# Nanobody substitutions against a Heligmosomoides polygyrus MSP domain

An exposed proline, at the end of a loop leading into a strand, marks this site on the MSP domain-containing protein of Heligmosomoides polygyrus. The binder is a 126-residue nanobody, numbered sequentially rather than by an antibody scheme. All structures and effects on binding described here are computed, and none is measured.

Target: MPFKIEPAEVTLPAAGGQSTHQLQNNTDKKMMFKVKSSNNDEYRVKPVFGFIEPTGNASIEVIRLNGAPCNDRLVVQFAPAPSDATDAKEAFGKVEEPMAMFTINLTAT

Starting nanobody: QVQLQESGGGLVQAGGSLTLSCAVSGLNSNIQGIGWFRQAPGKEREFVAAILLSDGGLYYTDSVKGRFTISRDNAKNTVFLQMNSLKPEDTAVYYCAAWGLVYDSSIKQFIKRKYWGQGTQVTVSS

Folding the sequences together gives this model.
């Protein structure tokens, strides 16, 4: 599998909590990622853009704020990083279709 | 089409009680929760209480636990908020809400969508 996210699901208290997720780049190419959330009111993700070295990993933190419970999701998009890119947000602005997308399921109880 | 209509707001003395009602119609399969939010003057709208439709689970923000009770009338599609031991800081416009995940085809993404009533004023005098 060229990409993996571990864990791909989490349950957090609706009153608040946090989790850490590893984004694995199992390719020989430098990759970049973008995170989109179904719920920016109750979840914060940092970072939402980044690079992952060949065969490397990146971590994202998911922070749950107090709010109405809902089953939500994050979508992580992967694309090859341009060789001259230094800003993943800027570089993603030029991407028409990501190479892959993965879902992290978020449950609040 | 989801429709929410609140009633039961008013003026009440501190320590008093008030029951809010919300008539709910047009729920769809994407709706996961129904409940109440409130907005005090100059503040952002905040979550108060919820019922999850999947299992009937009840949730409350910390400042109202033990004082407020959310419930639902199975026959009439009505959601209630029983507010006891009211304090001046409970003064706000109270909104009935429903929410869930909806696929937005224009951005090709699931987005949490919230539906709101018009609000009902609750004023707690000291």
């Amino acid at each position: 599998m060229p990409f993996k996210i571990e864990p791909a699901e989490v349950t957090l208290p609706a009153a608040g909590g946090q989790s850490t997720h590893q984004l694995q780049n199992n390719t020989d190419k430098k990759m970049m990622f973008k995170v989109k959330s179904s719920n920016n009111d109750e979840y914060r993700v940092k970072p939402v853009f980044g690079f992952i070295e060949p065969t490397g990993n990146a971590s994202i933190e998911v922070i749950r704020l107090n709010g109405a419970p809902c089953n939500d999701r994050l979508v992580v998009q992967f694309a090859p990083a341009p060789s001259d890119a230094t800003d993943a947000k800027e570089a993603f602005g030029k991407v028409e279709e990501p190479m892959a997308m993965f879902t992290i399921n978020l449950t609040a109880t | 089409q989801v429709q929410l209509q609140e009633s039961g707001g008013g003026l009440v003395q501190a320590g008093g009680s008030l029951t809010l009602s919300c008539a709910v119609s047009g729920l769809n399969s994407n709706i996961q929760g129904i409940g109440w939010f409130r907005q005090a003057p100059g503040k952002e709208r905040e979550f108060v209480a919820a019922i999850l439709l999947s299992d009937g689970g009840l949730y409350y923000t910390d400042s109202v636990k033990g004082r407020f009770t959310i419930s639902r009338d199975n026959a009439k599609n009505t959601v209630f908020l029983q507010m006891n031991s009211l304090k001046p800081e409970d003064t706000a416009v109270y909104y009935c809400a429903a929410w869930g995940l909806v696929y937005d085809s224009s951005i090709k993404q699931f987005i949490k969508r919230k539906y709101w009533g018009q609000g009902t004023q609750v004023t707690v005098s000291s």

The proline is target P69. Binder F47, A50, L52 and Y59 pack around it, W99 hydrogen-bonds to its backbone, and F37 lies against neighbouring target A68. The binder's CDR3 also reaches the target's charged K36, E42 and R73. Each candidate is compared with the parent, the best design up to that point.

## L101E

L101E ranks lower than the parent. In CDR3, L101 grazes target S38, N71, D72 and R73, whereas the glutamate variant has no reliable pose. A carboxylate could pair with R73, but it would also sit near D72, which may repel it.

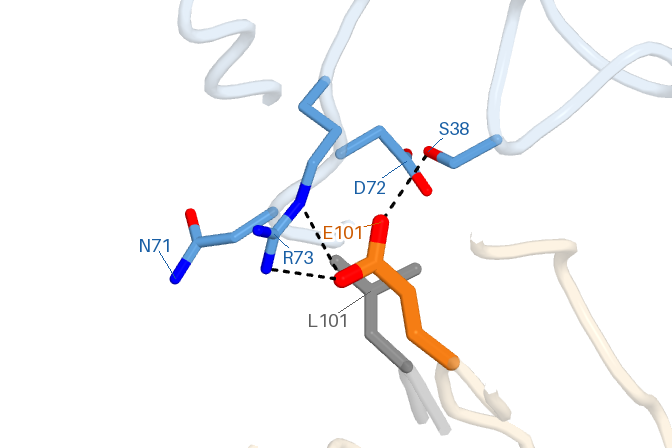
Binder L101E by target S38, N71, D72 and R73, with the old side chain gray, the new one orange and the target blue. The close-ups each come from a single predicted structure, whose polar contacts are dashed; the text counts only contacts that most of the models share.

## L52S

With L52S, the design ranks far worse. The CDR2 leucine packs against target P69, and the serine variant cannot be placed with confidence. A short, polar side chain probably leaves the nonpolar proline ring poorly covered.

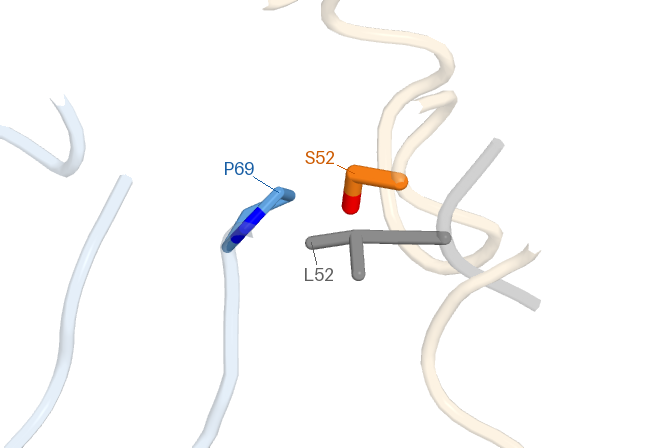
Binder L52S next to target P69.

## F110Q

F110Q ranks much lower. F110, in CDR3, rests against target R73, an arrangement that can favor an aromatic face beside the positive guanidinium group. Glutamine has no such face, which may explain the uncertain pose.

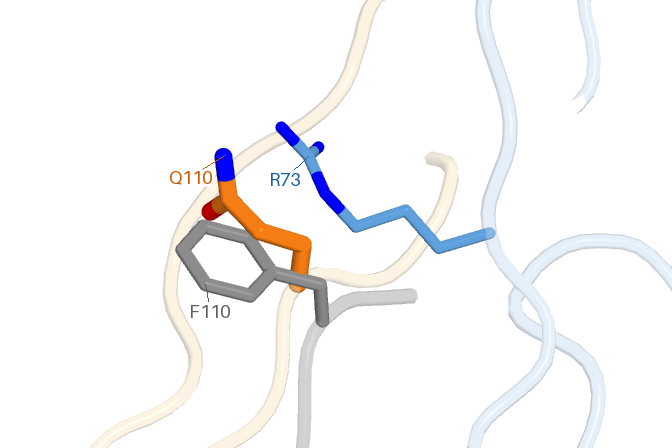
Binder F110Q with target R73.

## F110W

The F110W candidate ranks worse. Tryptophan could in principle replace the phenylalanine against target R73, yet no dependable pose emerges. Aromatic character alone appears insufficient, perhaps because the larger ring fits poorly.

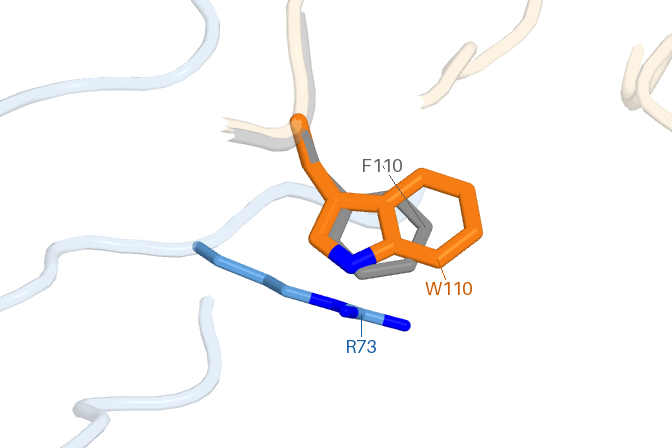
Binder F110W beside target R73.

## G100S/L101I/K114R

Together, G100S/L101I/K114R rank far lower. In the parent's CDR3, G100 brushes target C70, L101 skims the S38 and N71–R73 surface, and K114 forms salt bridges with target D41 and E42. The substitutions look mild, but they reduce backbone freedom and reshape a charged group. The pose is unresolved, and the cause cannot be narrowed to one of them.

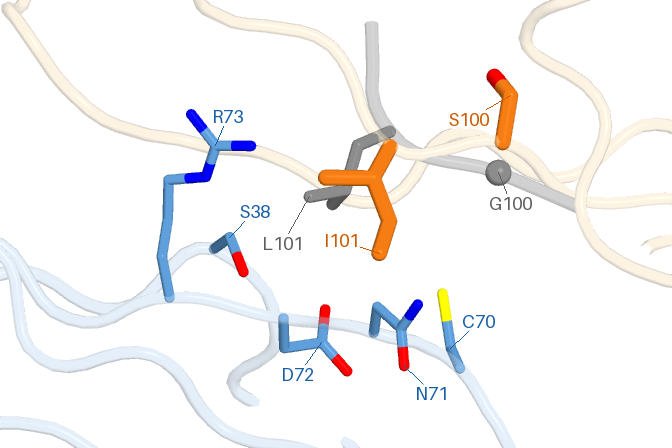
Binder L101I and G100S, laid onto the parent's pose, with target S38, C70, N71, D72 and R73.

## F110R

F110R ranks far worse than the parent. It replaces the ring against target R73 with a second positive charge, and the model finds no convincing arrangement. Repulsion may add to the loss of packing.

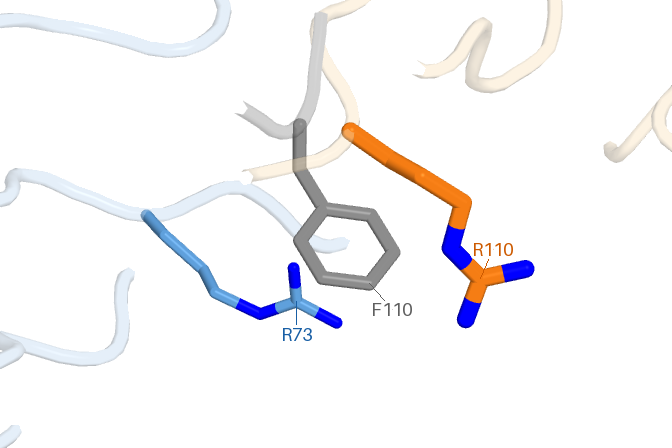
Binder F110R and target R73.

## Q32L

Q32L leaves the design ranking much lower. The CDR1 glutamine packs on target C70 and N71 and hydrogen-bonds to the N71 backbone. Leucine is similar in size but lacks a polar tip, a plausible reason that its pose is unreliable.

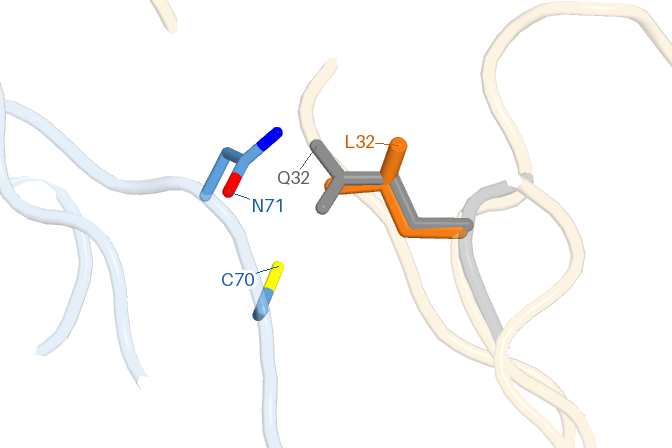
Binder Q32L, laid onto the parent's pose, near target C70 and N71.

## G100D/L101P/I111Q

The combination G100D/L101P/I111Q ranks far worse. All these CDR3 positions touch the target only lightly, with I111 near target S37 and S38, and the variant has no trustworthy pose. Losing a glycine, adding a proline and making I111 polar could each disturb the loop's shape, but their effects are not separable.

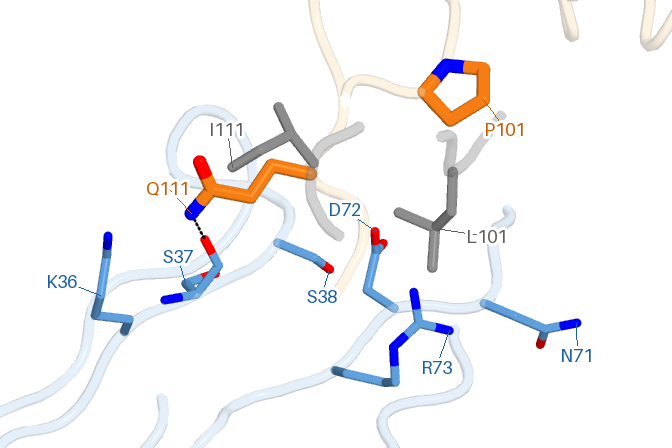
Binder I111Q and L101P with target K36, S37, S38, N71, D72 and R73.

## L52M

L52M ranks higher and becomes the parent. Methionine packs against target P69 just as leucine does, so the contacts do not explain the gain. Its flexible chain may follow the ring more closely while keeping the nonpolar cover that serine lacks.

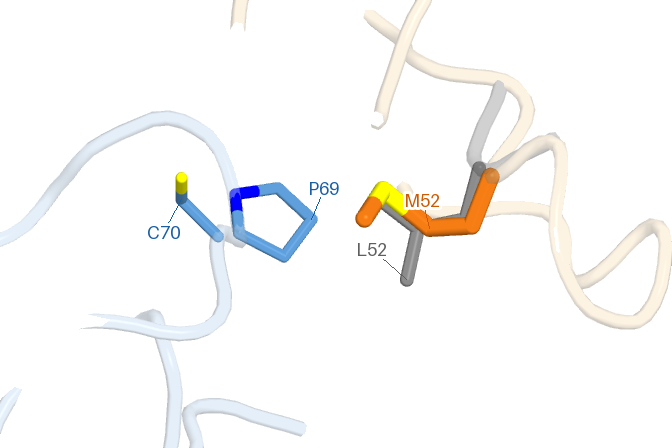
Binder L52M alongside target P69 and C70.

## I111V

Against the new parent, I111V ranks lower. Isoleucine grazes target S37 and S38, while the shorter valine reaches only S38. The missing methylene may matter for this light contact or for supporting CDR3.

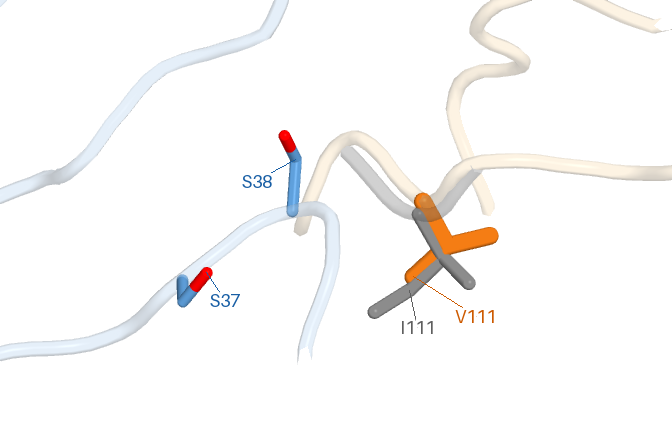
Binder I111V near target S37 and S38.

## K112E

K112E ranks far lower. The CDR3 lysine packs on target N39 and C70, forms a salt bridge with E42 and hydrogen-bonds to the A68 backbone, while its own backbone pairs with target S38. Glutamate gives no confident placement, probably because it brings negative charge toward target D41, E42 and D72.

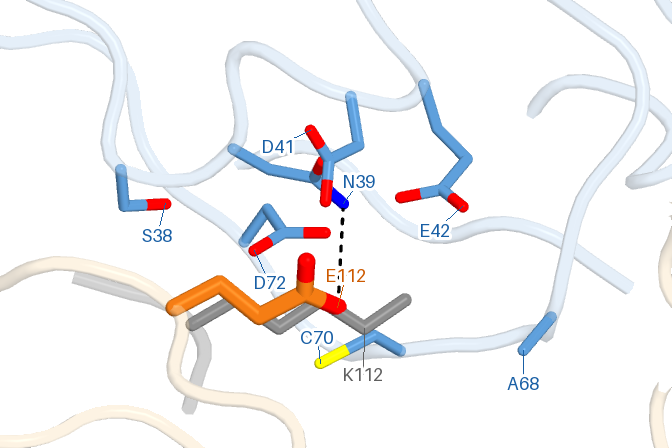
Binder K112E among target S38, N39, D41, E42, A68, C70 and D72.

## A50I/Q109D/F110Y

A50I/Q109D/F110Y ranks much worse, and its pose is uncertain. In the parent, A50 of CDR2 packs on target P69, Q109 of CDR3 lies against K36 and hydrogen-bonds to the S37 backbone, and F110 meets R73. Isoleucine might crowd the proline, or aspartate might be too short, but no substitution is tested alone.

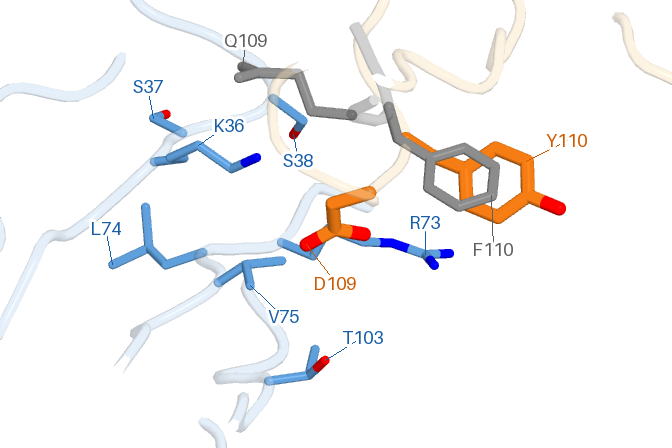
Binder Q109D and F110Y, laid onto the parent's pose, with target K36, S37, S38, R73, L74, V75 and T103.

## G100R/F110N/K112T

This candidate, G100R/F110N/K112T, ranks far worse and lacks a reliable pose. It adds bulk near target C70, removes the ring from R73 and gives up the lysine that reaches E42. Any of these could contribute.

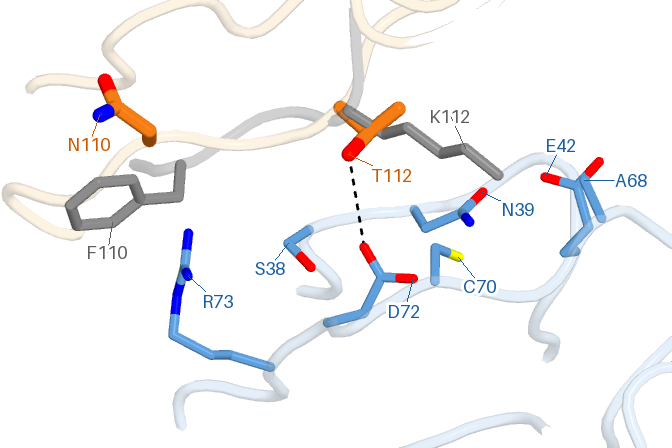
Binder K112T and F110N with target S38, N39, E42, A68, C70, D72 and R73.

## Q32Y

With Q32Y, the design ranks much lower. In this parent, Q32 packs on target N71 and bonds to its backbone, while the tyrosine variant finds no settled position. Its hydroxyl sits at the end of a rigid ring, so polarity may help here only on a slimmer side chain.

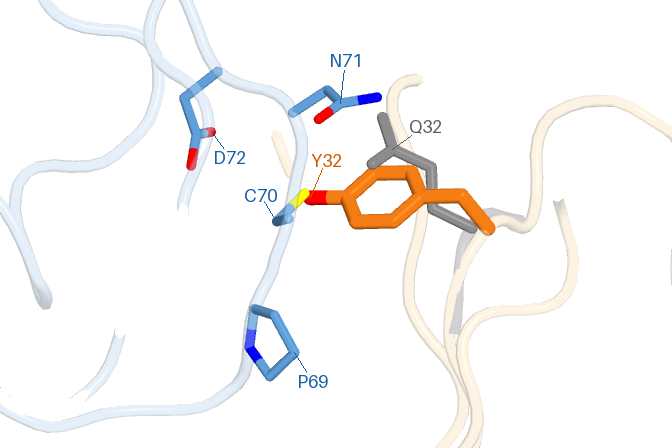
Binder Q32Y, laid onto the parent's pose, by target P69, C70, N71 and D72.

## N28S/G57S/F110P

N28S/G57S/F110P ranks worse. Neither position 28 in CDR1 nor 57 in CDR2 makes steady target contact, before or after. At 110, packing on target R73 gives way to a hydrogen bond from the proline's backbone, and the pose shifts.

Binder D104 gains a salt bridge with target K36, and binder I107 packs on K36 and V75. However, Q32 loses its hold on target N71 and A50 leaves P69. The new contacts apparently do not make up for the lost ones.

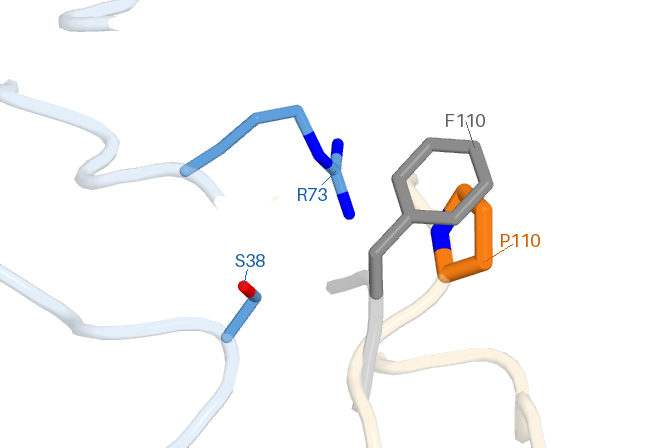
Binder F110P with target S38 and R73.

## Q32E/Q109E/F110Y

Q32E/Q109E/F110Y ranks better and is carried forward. E32 keeps the contacts with target N71, adds a hydrogen bond to its side chain and packs on C70. E109 trades the bond to the target S37 backbone for a salt bridge with K36, and Y110 stays against R73.

Binder K112 also changes partners, leaving target E42 and the A68 backbone for D72 and the N71 backbone, while W99 loses contact with target C70. The new polar pairings plausibly help, though no substitution can take sole credit. F110Y also appears in the much lower-ranking A50I/Q109D/F110Y, so its effect alone is unknown.

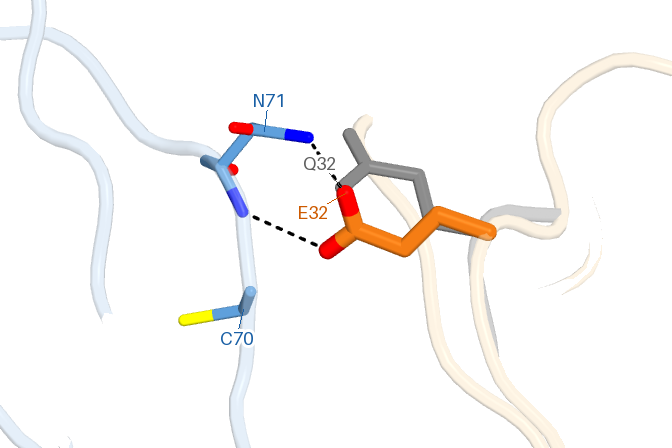
Binder Q32E beside target C70 and N71.

## I111V

On this parent, I111V again ranks lower. Valine keeps a light touch on target S38 but loses S37, and binder F37 no longer packs on target A68. The repeated result suggests that isoleucine helps seat the loop despite its slight contact.

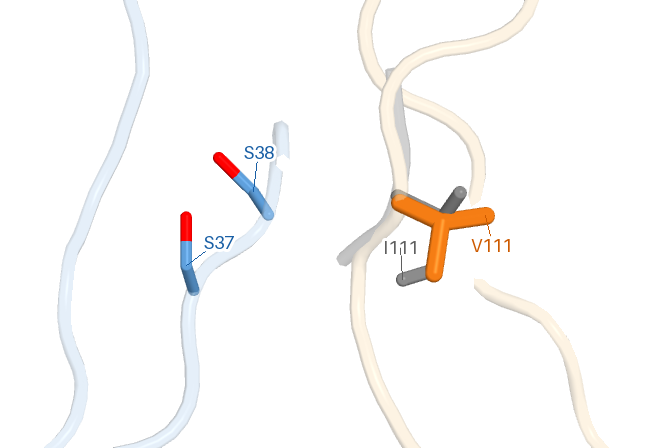
Binder I111V with target S37 and S38.

## K112Q

K112Q ranks higher and is kept. Glutamine preserves the backbone pairing with target S38, the packing on N39 and the bond to the N71 backbone. The D72 salt bridge becomes a hydrogen bond, C70 packing disappears, and binder K114 loses its bridge to target D41.

These contacts do not readily explain the gain. A neutral amide may be cheaper to bury than lysine while still donating hydrogen bonds, which the glutamate of K112E, tried on an earlier parent, cannot do.

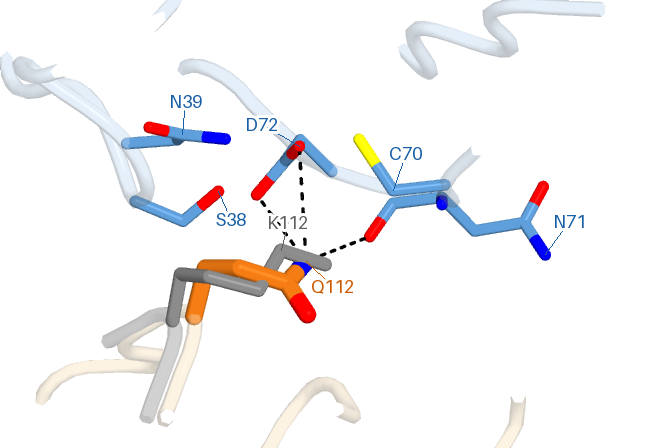
Binder K112Q with target S38, N39, C70, N71 and D72.

## The resulting design

The best design carries Q32E/L52M/Q109E/F110Y/K112Q. It ranks far higher than the starting nanobody, and its predicted interface is confident.

Final nanobody: QVQLQESGGGLVQAGGSLTLSCAVSGLNSNIEGIGWFRQAPGKEREFVAAIMLSDGGLYYTDSVKGRFTISRDNAKNTVFLQMNSLKPEDTAVYYCAAWGLVYDSSIKEYIQRKYWGQGTQVTVSS

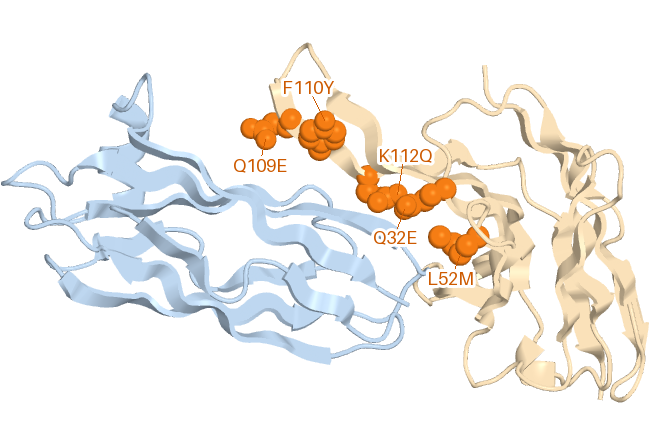
The whole final complex, with the target pale blue, the binder pale orange and side chains that differ from the start as orange spheres.

## What the predictions favor

The predictions favor close, mostly nonpolar cover of target A68 and P69, supplied by binder F37, F47, A50, M52, Y59 and W99. At 52, methionine is preferred to leucine, and serine is strongly disfavored.

Around that core, the favored design matches the target's polar groups. Binder E32 hydrogen-bonds to target N71, E109 pairs with K36, and K114 with E42. Position 112 suits a long hydrogen-bond donor near target N71 and D72, with glutamine preferred. Target R73 appears to suit a single aromatic ring, phenylalanine or tyrosine, at 110.

The predictions argue against leucine or tyrosine at 32, glutamate at 101 or 112, and glutamine, arginine or tryptophan at 110. Lightly contacting CDR3 residues also deserve care: I111 outranks valine in both parents tested, and every candidate that alters G100 or L101 ranks lower.